The starting design was a 115-residue nanobody, modelled with its three CDR loops against a mostly loop-built surface of a bacterial NUDIX hydrolase. Every structure and binding effect described here was inferred by computation, not observed. Numbering runs sequentially along each chain, without an antibody scheme.

Target: MHAQPKLTVDAVVFDGEDRLLLIKRKSAPFKGYYALPGGFVEVGETVEQAACRELMEETGVTAKKPQLVGIYSAPGRDPRGHVVSIAFLMELTKATAKAGDDAAAAEFVTDWRSKQLAFDHNKIVSDAVALRRERRK

Starting nanobody: QVQLQESGGGLVQAGGSLRLSCAASGSISGINMMTWYRQAPGKQREWVATMLFLGGKVYASSVEGRFTLSRDNAKNTVYLQMNSLKPEDTAVYYCNLVGGSQSYWGQGTQVTVSS

Backbone model:
């Protein structure tokens, strides 16, 4: 048996007011930090399906048209072990009228540029912003 | 291309202090994070502390309150100030740099805390 990296996804979702959808982590590492919604890819789904599923599970928000931001595969990006993330910029399809049943677990954050995010998520967001700007030209 | 050099290790009595440095040289396409790990004989490598992209600092519970990160961006160097050292802090300390899509590791510096 060969040891293998774990595969995850992360979702970058902006609303119409340029707020970024973030969650607060409940577990170490980075307990209490904001992070992008995301999680492990399950057997039997595509990475795009995983991004949509994790987004819904963690935030109650739905989105469509996942666009690849990048593949974040550097060893050490996750102190838990060798974890690869595939990040998607996604279009909000239904702004849930209110955060789910736990507002502290997920929110659209106005000042996301000044927030320290978990892992390498600030880099992921920076890359997504650059991609978003290129699409709007 | 990128080389990491740890320094500042050594032998110290319990209750003492050491300051580790991790200096990066070469071409780096942006730093996402710099992390200290340690590995004691017969144990798995353990996460110690991480300096994050915007300067955030995160510590393992075993060192929080005793270890402090700082950095000098002009020198591309991250420091780990280790105070109130205990024998269980004895390990080889490694730094890791994630920059852009790349990950770099130093060769490590030995810290030995005698009782």
């Amino acid at each position: 048996m060969h040891a293998q990296p774990k595969l995850t996804v992360d979702a970058v979702v902006f609303d119409g007011e340029d707020r970024l959808l973030l969650i607060k982590r409940k577990s170490a590492p980075f307990k209490g930090y904001y992070a992008l919604p995301g999680g492990f890819v399950e057997v039997g789904e595509t990475v795009e399906q995983a991004a949509c599923r994790e987004l819904m599970e963690e935030t109650g928000v739905t989105a469509k048209k996942p666009q690849l931001v990048g593949i974040y595969s550097a060893p050490g990006r996750d102190p838990r072990g060798h974890v690869v993330s595939i990040a998607f910029l996604m279009e909000l399809t239904k702004a849930t009228a209110k955060a789910g049943d736990d507002a502290a677990a997920a929110e659209f954050v106005t000042d996301w540029r000044s927030k320290q995010l978990a892992f390498d998520h600030n880099k992921i967001v920076s890359d997504a912003v650059a991609l978003r700007r290129e699409r709007r030209k | 291309q990128v080389q990491l050099q740890e320094s500042g290790g050594g032998l110290v009595q319990a209750g003492g202090s050491l300051r580790l440095s991790c200096a990066a040289s070469g071409s780096i396409s942006g730093i996402n994070m710099m992390t200290w790990y340690r590995q004691a004989p017969g144990k798995q490598r353990e996460w110690v502390a991480t300096m994050l992209f915007l300067g955030g600092k995160v510590y393992a519970s075993s060192v929080e309150g005793r270890f402090t990160l700082s950095r000098d961006n002009a020198k591309n160097t991250v420091y780990l100030q280790m105070n109130s050292l205990k024998p269980e802090d004895t390990a080889v300390y490694y730094c890791n740099l994630v920059g852009g899509s790349q990950s770099y590791w130093g060769q490590g510096t030995q810290v030995t805390v005698s009782s």

In CDR1, N32 and M33 lay against the target's R77, F119, D120 and K123. CDR2 covered target F30, Y33, Q116 and N122, with backbone hydrogen bonds to Y33 and Q116. In CDR3, V98 and S103 met the target's A74 to G76 loop, while framework W47 rested on target P79.

The first round changed S to K at position 103 in CDR3, where the serine touched target A74 and P75 and hydrogen-bonded to the P75 backbone. The edit was predicted to disfavor binding, so the starting design remained the baseline. Lysine kept only a contact with P75, probably being too long to bond to backbone so close by.

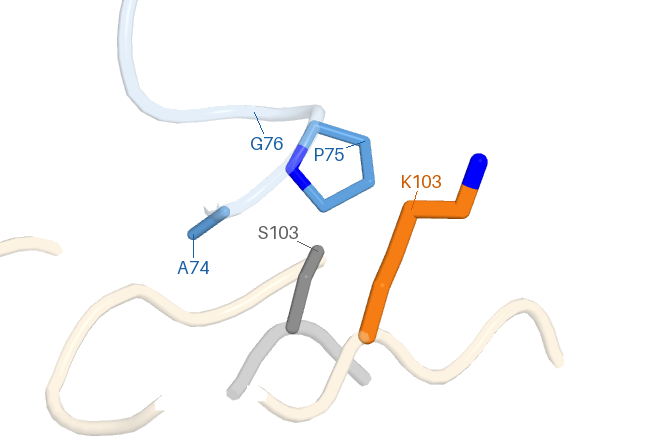
S to K at position 103 beside target A74, P75 and G76, with the old side chain gray, the new one orange and the target's residues blue. Each close-up shows one of several predicted models, with close polar atoms joined by dashes; the discussion ignores those that don't recur across predictions.

The next round replaced the same hydrogen-bonding serine, S to R at position 103. The models suggested this would make the nanobody far less potent at binding, and it was dropped. No reliable pose emerged, so I could only suspect another length problem.

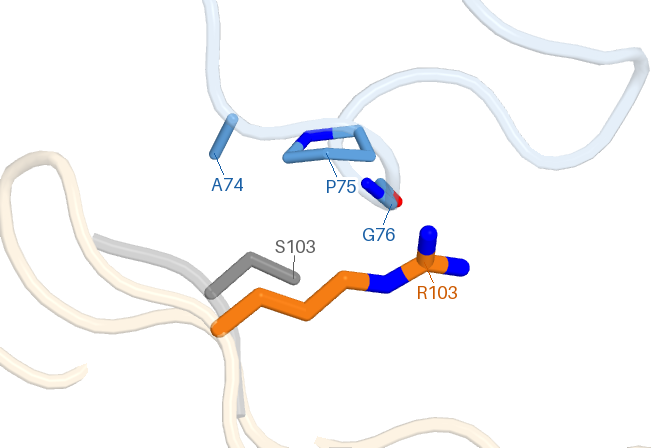
S to R at position 103, with target A74, P75 and G76.

Also in CDR3 came S to N at position 101, where the serine only grazed target A74. The predicted hold on the target was tighter, and this became the baseline. Asparagine hydrogen-bonded to the backbone of target I71 and S73, its amide apparently reaching groups that the shorter hydroxyl could not.

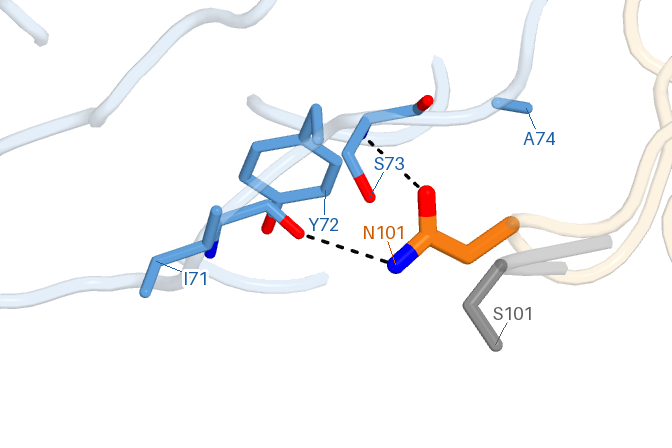
S to N at position 101, with target I71, Y72, S73 and A74.

One round paired N to D at position 32 in CDR1 with Q to R at position 102 in CDR3. In this baseline, N32 lay against target D120, and Q102 skimmed target A74. With both edits, the target was expected to be held more tightly, and both were carried forward. D32 touched K123 as well as D120, while R102 stayed peripheral. The binder's V98 picked up target A74, and its W47 lost a contact with target P29. Attraction between aspartate and lysine was plausible, but neither edit could be credited alone.

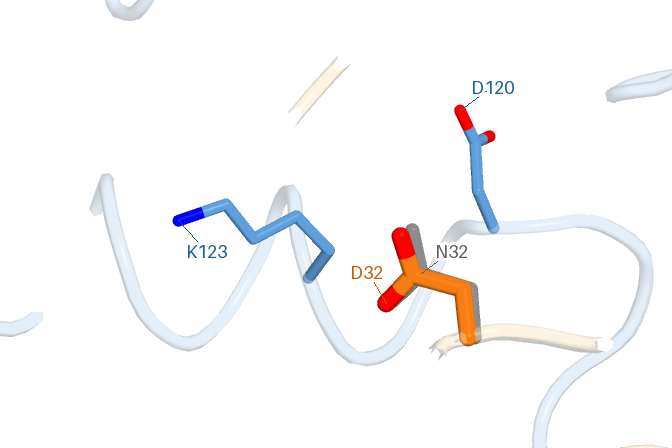
N to D at position 32, with target D120 and K123.

In CDR2, the next edit was L to W at position 54. The leucine leaned on target K115 and Q116 and made a backbone hydrogen bond to Q116. The variant's computed affinity was lower than the baseline's, and it was set aside. Tryptophan kept those contacts and spread onto R113, S114 and N122, and the binder's W47 regained target P29. The contacts did not explain the loss, though a large ring may suit this polar stretch poorly.

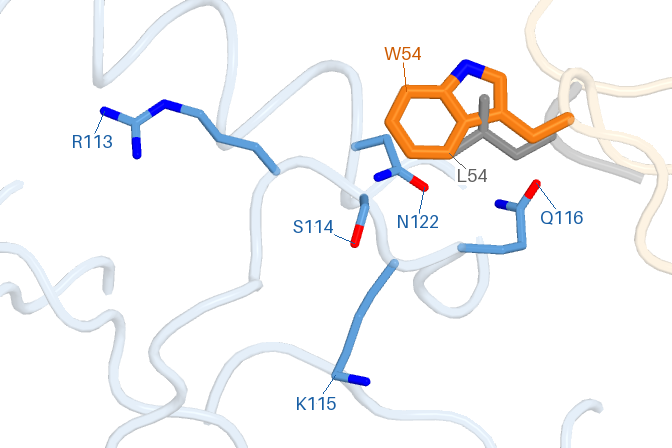
L to W at position 54, with target R113 to Q116 and N122.

The same leucine, against target K115 and Q116, was then changed from L to E at position 54. This lowered predicted affinity, and leucine stayed. Glutamate retained its contact and backbone bond with Q116 but lost K115, despite the opposite charge. Leucine's compact, nonpolar shape may simply have fitted better.

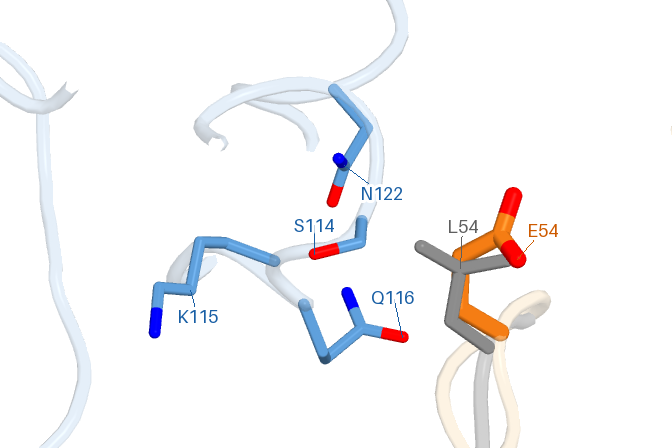
L to E at position 54, with target S114, K115, Q116 and N122.

Next came R to K at position 102, where the arginine hardly reached target A74. Its modelled influence on binding was neutral, and the baseline kept arginine. Lysine was just as remote, as one might expect when two long, positive side chains are exchanged at the rim.

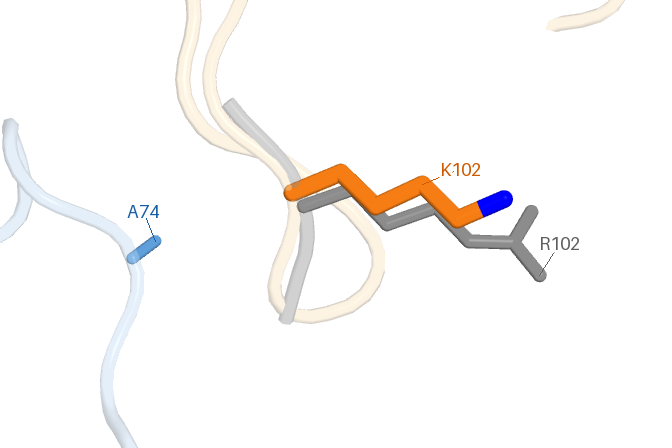
R to K at position 102, with target A74.

Another round changed V to K at position 58 in CDR2, where valine sat against the target's aromatic F30 and Y33. The predictions made this nanobody a much less potent binder than the baseline, and it was discarded. Lysine still touched both residues, although the binder's M33 lost target D120. Those contacts hardly accounted for so large a drop, but repulsion from the target's nearby K31 might have contributed.

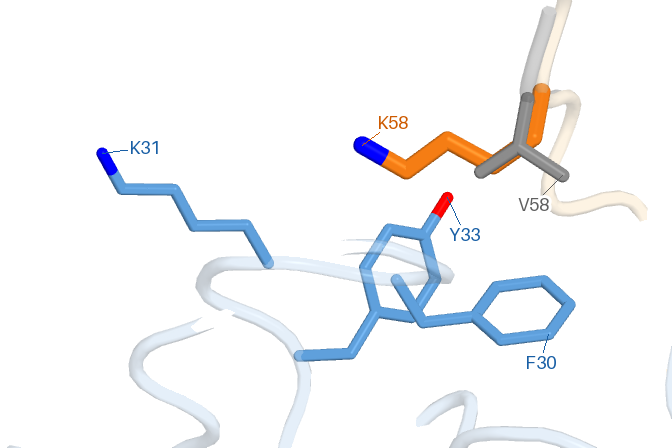
V to K at position 58, with target F30, K31 and Y33.

Then L to R at position 54 was combined with N to T at position 101. L54 had rested on target K115 and Q116, and N101 had bonded to the backbone of target I71 and S73. The computed hold was looser, and neither edit was kept. R54 preserved the Q116 bond, added one to the R113 backbone and touched N122, but left K115. T101 merely brushed A74, and the binder's D32 lost target K123. Losing the asparagine's bonds was a likely cost, though the two effects could not be separated.

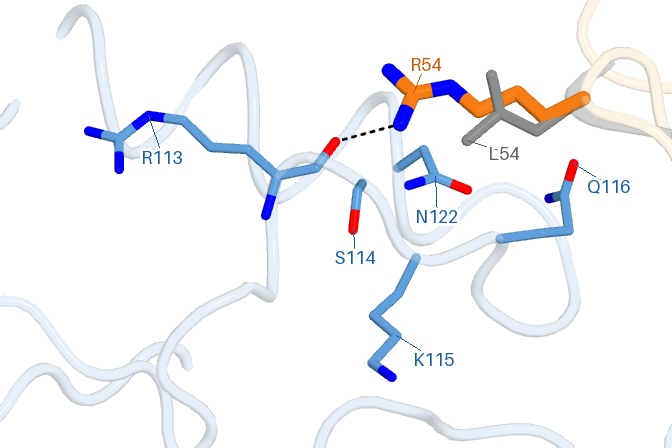
L to R at position 54, with target R113 to Q116 and N122.

The following round made K to T at position 57 and V to F at position 98. K57 had a backbone hydrogen bond to target Y33, and V98 nestled against target A74, G76 and R77. Were both adopted, the target was predicted to be held far more weakly, so the baseline stood. The complex could not be modelled with confidence. Phenylalanine might have crowded the target's loop, but the threonine could not be ruled out.

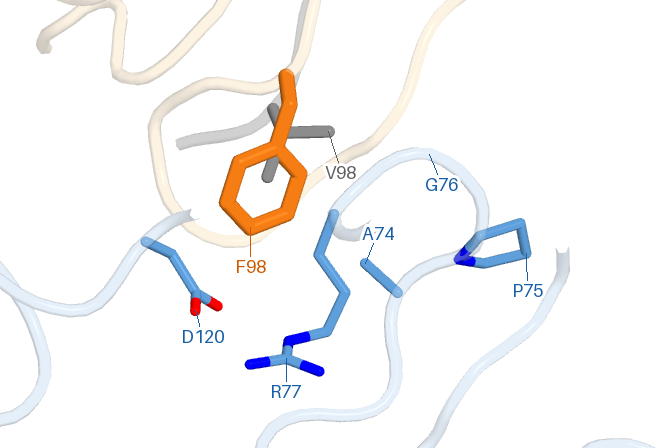
V to F at position 98, with target A74 to R77 and D120.

S to R at position 103 was then tried on the current baseline, whose serine still touched target A74 and bonded to the P75 backbone. Predicted affinity was far lower, and serine stayed. This time there was a pose, in which arginine touched only P75 and made no hydrogen bond to it. The binder's V98 lost target A74 and its L52 lost target Y33, although its G56 gained a backbone bond to target Q116. As with lysine, a long side chain seemed to spoil a close fit.

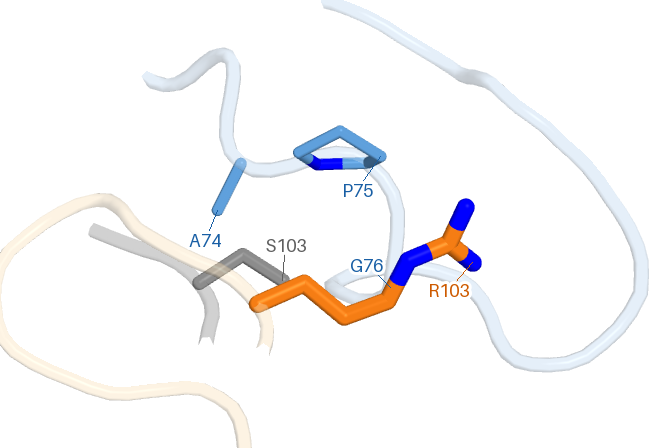
S to R at position 103, with target A74, P75 and G76.

Back in CDR2 came V to D at position 58, replacing the valine against target F30 and Y33. The edit raised computed affinity and entered the baseline. Aspartate left Y33, touched P29 and F30, and hydrogen-bonded to the F30 backbone. Around it, the binder's W47 gained target P29, T50 gained F30, and L52 traded Y33 for A118. A short hydrogen-bond acceptor seemed to suit this loop, and a negative charge near target K31 would also fit the contrast with lysine.

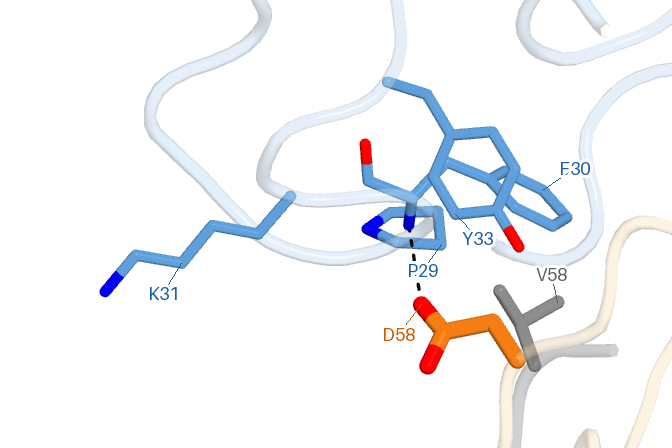
V to D at position 58, with target P29, F30, K31 and Y33.

The next edit was F to S at position 53, whose ring by now made only glancing contact with target Q116 and N122. It was predicted to have little influence on binding, and phenylalanine was retained. The nanobody took a different pose, with serine touching target K123 and bonding to target S126 through both backbone and side chain. Given that shift, I would not read the new bonds as a simple local gain.

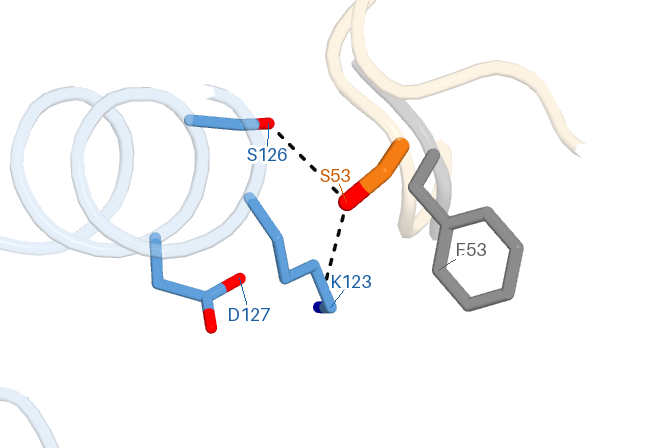
F to S at position 53, with the old binder laid onto the new pose beside target K123, S126 and D127.

A further round combined L to F at position 52 with G to F at position 56. L52 sat among target F30, Q116, A118 and F119, and G56 made a backbone hydrogen bond to target Q116. The pair was expected to leave the nanobody far less potent at binding, and was not kept. There was no trustworthy pose. Two rings may have overfilled the space, or the CDR2 turn may have needed glycine's flexibility.

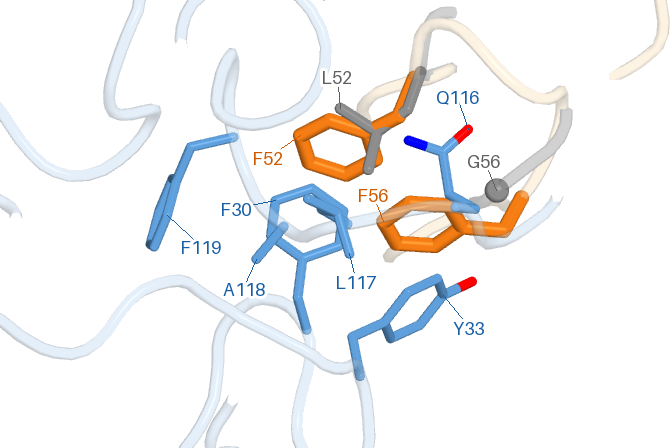
L to F at position 52 and G to F at position 56, with the variant laid onto the earlier design's pose beside target F30, Y33 and Q116 to F119.

Then L to Q at position 54 was paired with S to R at position 103. The leucine touched and backbone-bonded target Q116, while the serine lay against target A74 and P75 and bonded to the latter. The predicted hold was looser, leaving the baseline unchanged. Glutamine reproduced the leucine's contacts, whereas arginine again gave up A74 and the P75 bond, and the binder's V98 also lost target A74. Arginine's earlier behavior made it the likelier cause, but glutamine was never tested alone.

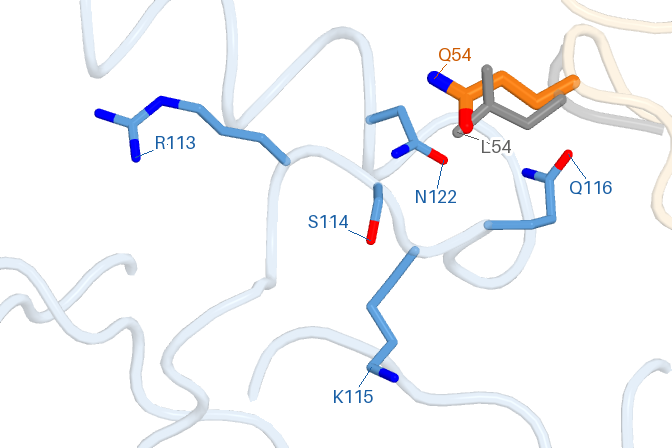
L to Q at position 54, with target R113 to Q116 and N122.

The best design overall carried N to D at position 32, V to D at position 58, S to N at position 101 and Q to R at position 102. Its predicted binding was far better than that of the starting design, and its interface was modelled with confidence.

Final nanobody: QVQLQESGGGLVQAGGSLRLSCAASGSISGIDMMTWYRQAPGKQREWVATMLFLGGKDYASSVEGRFTLSRDNAKNTVYLQMNSLKPEDTAVYYCNLVGGNRSYWGQGTQVTVSS

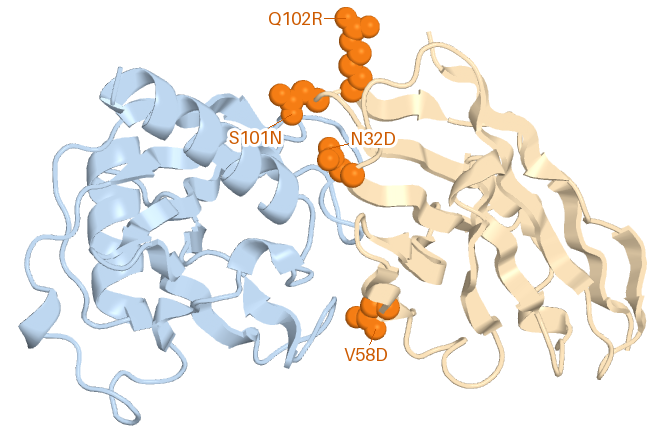
The whole final complex, with the target pale blue, the binder pale orange and the side chains that differ from the start as orange spheres.

For this target, the predictions favored short side chains that approach its loops closely and bond to their backbone. CDR2 carried much of the interface, with leucine at 52 against target F30, A118 and F119, and aspartate at 58 bonded to target F30. The backbone of binder residues 54 to 56 held target Q116, and that of K57 held target Y33. Leucine was preferred at 54, even over a tryptophan that touched more. The binder's D32 and M33 covered the target's F119 to K123 stretch, and its W47 met target P29 and P79.

In CDR3, the models favored a small hydroxyl at 103 for the target's P75 backbone, with valine at 98 alongside. They also favored asparagine at 101, although its hydrogen bonds were not among the final model's main contacts. Positions 53 and 102 tolerated the substitutions tried. The predictions argued against long, positive side chains at 58 and 103, against tryptophan or glutamate at 54 and, less certainly because those edits came in pairs, against phenylalanine at 52, 56 or 98.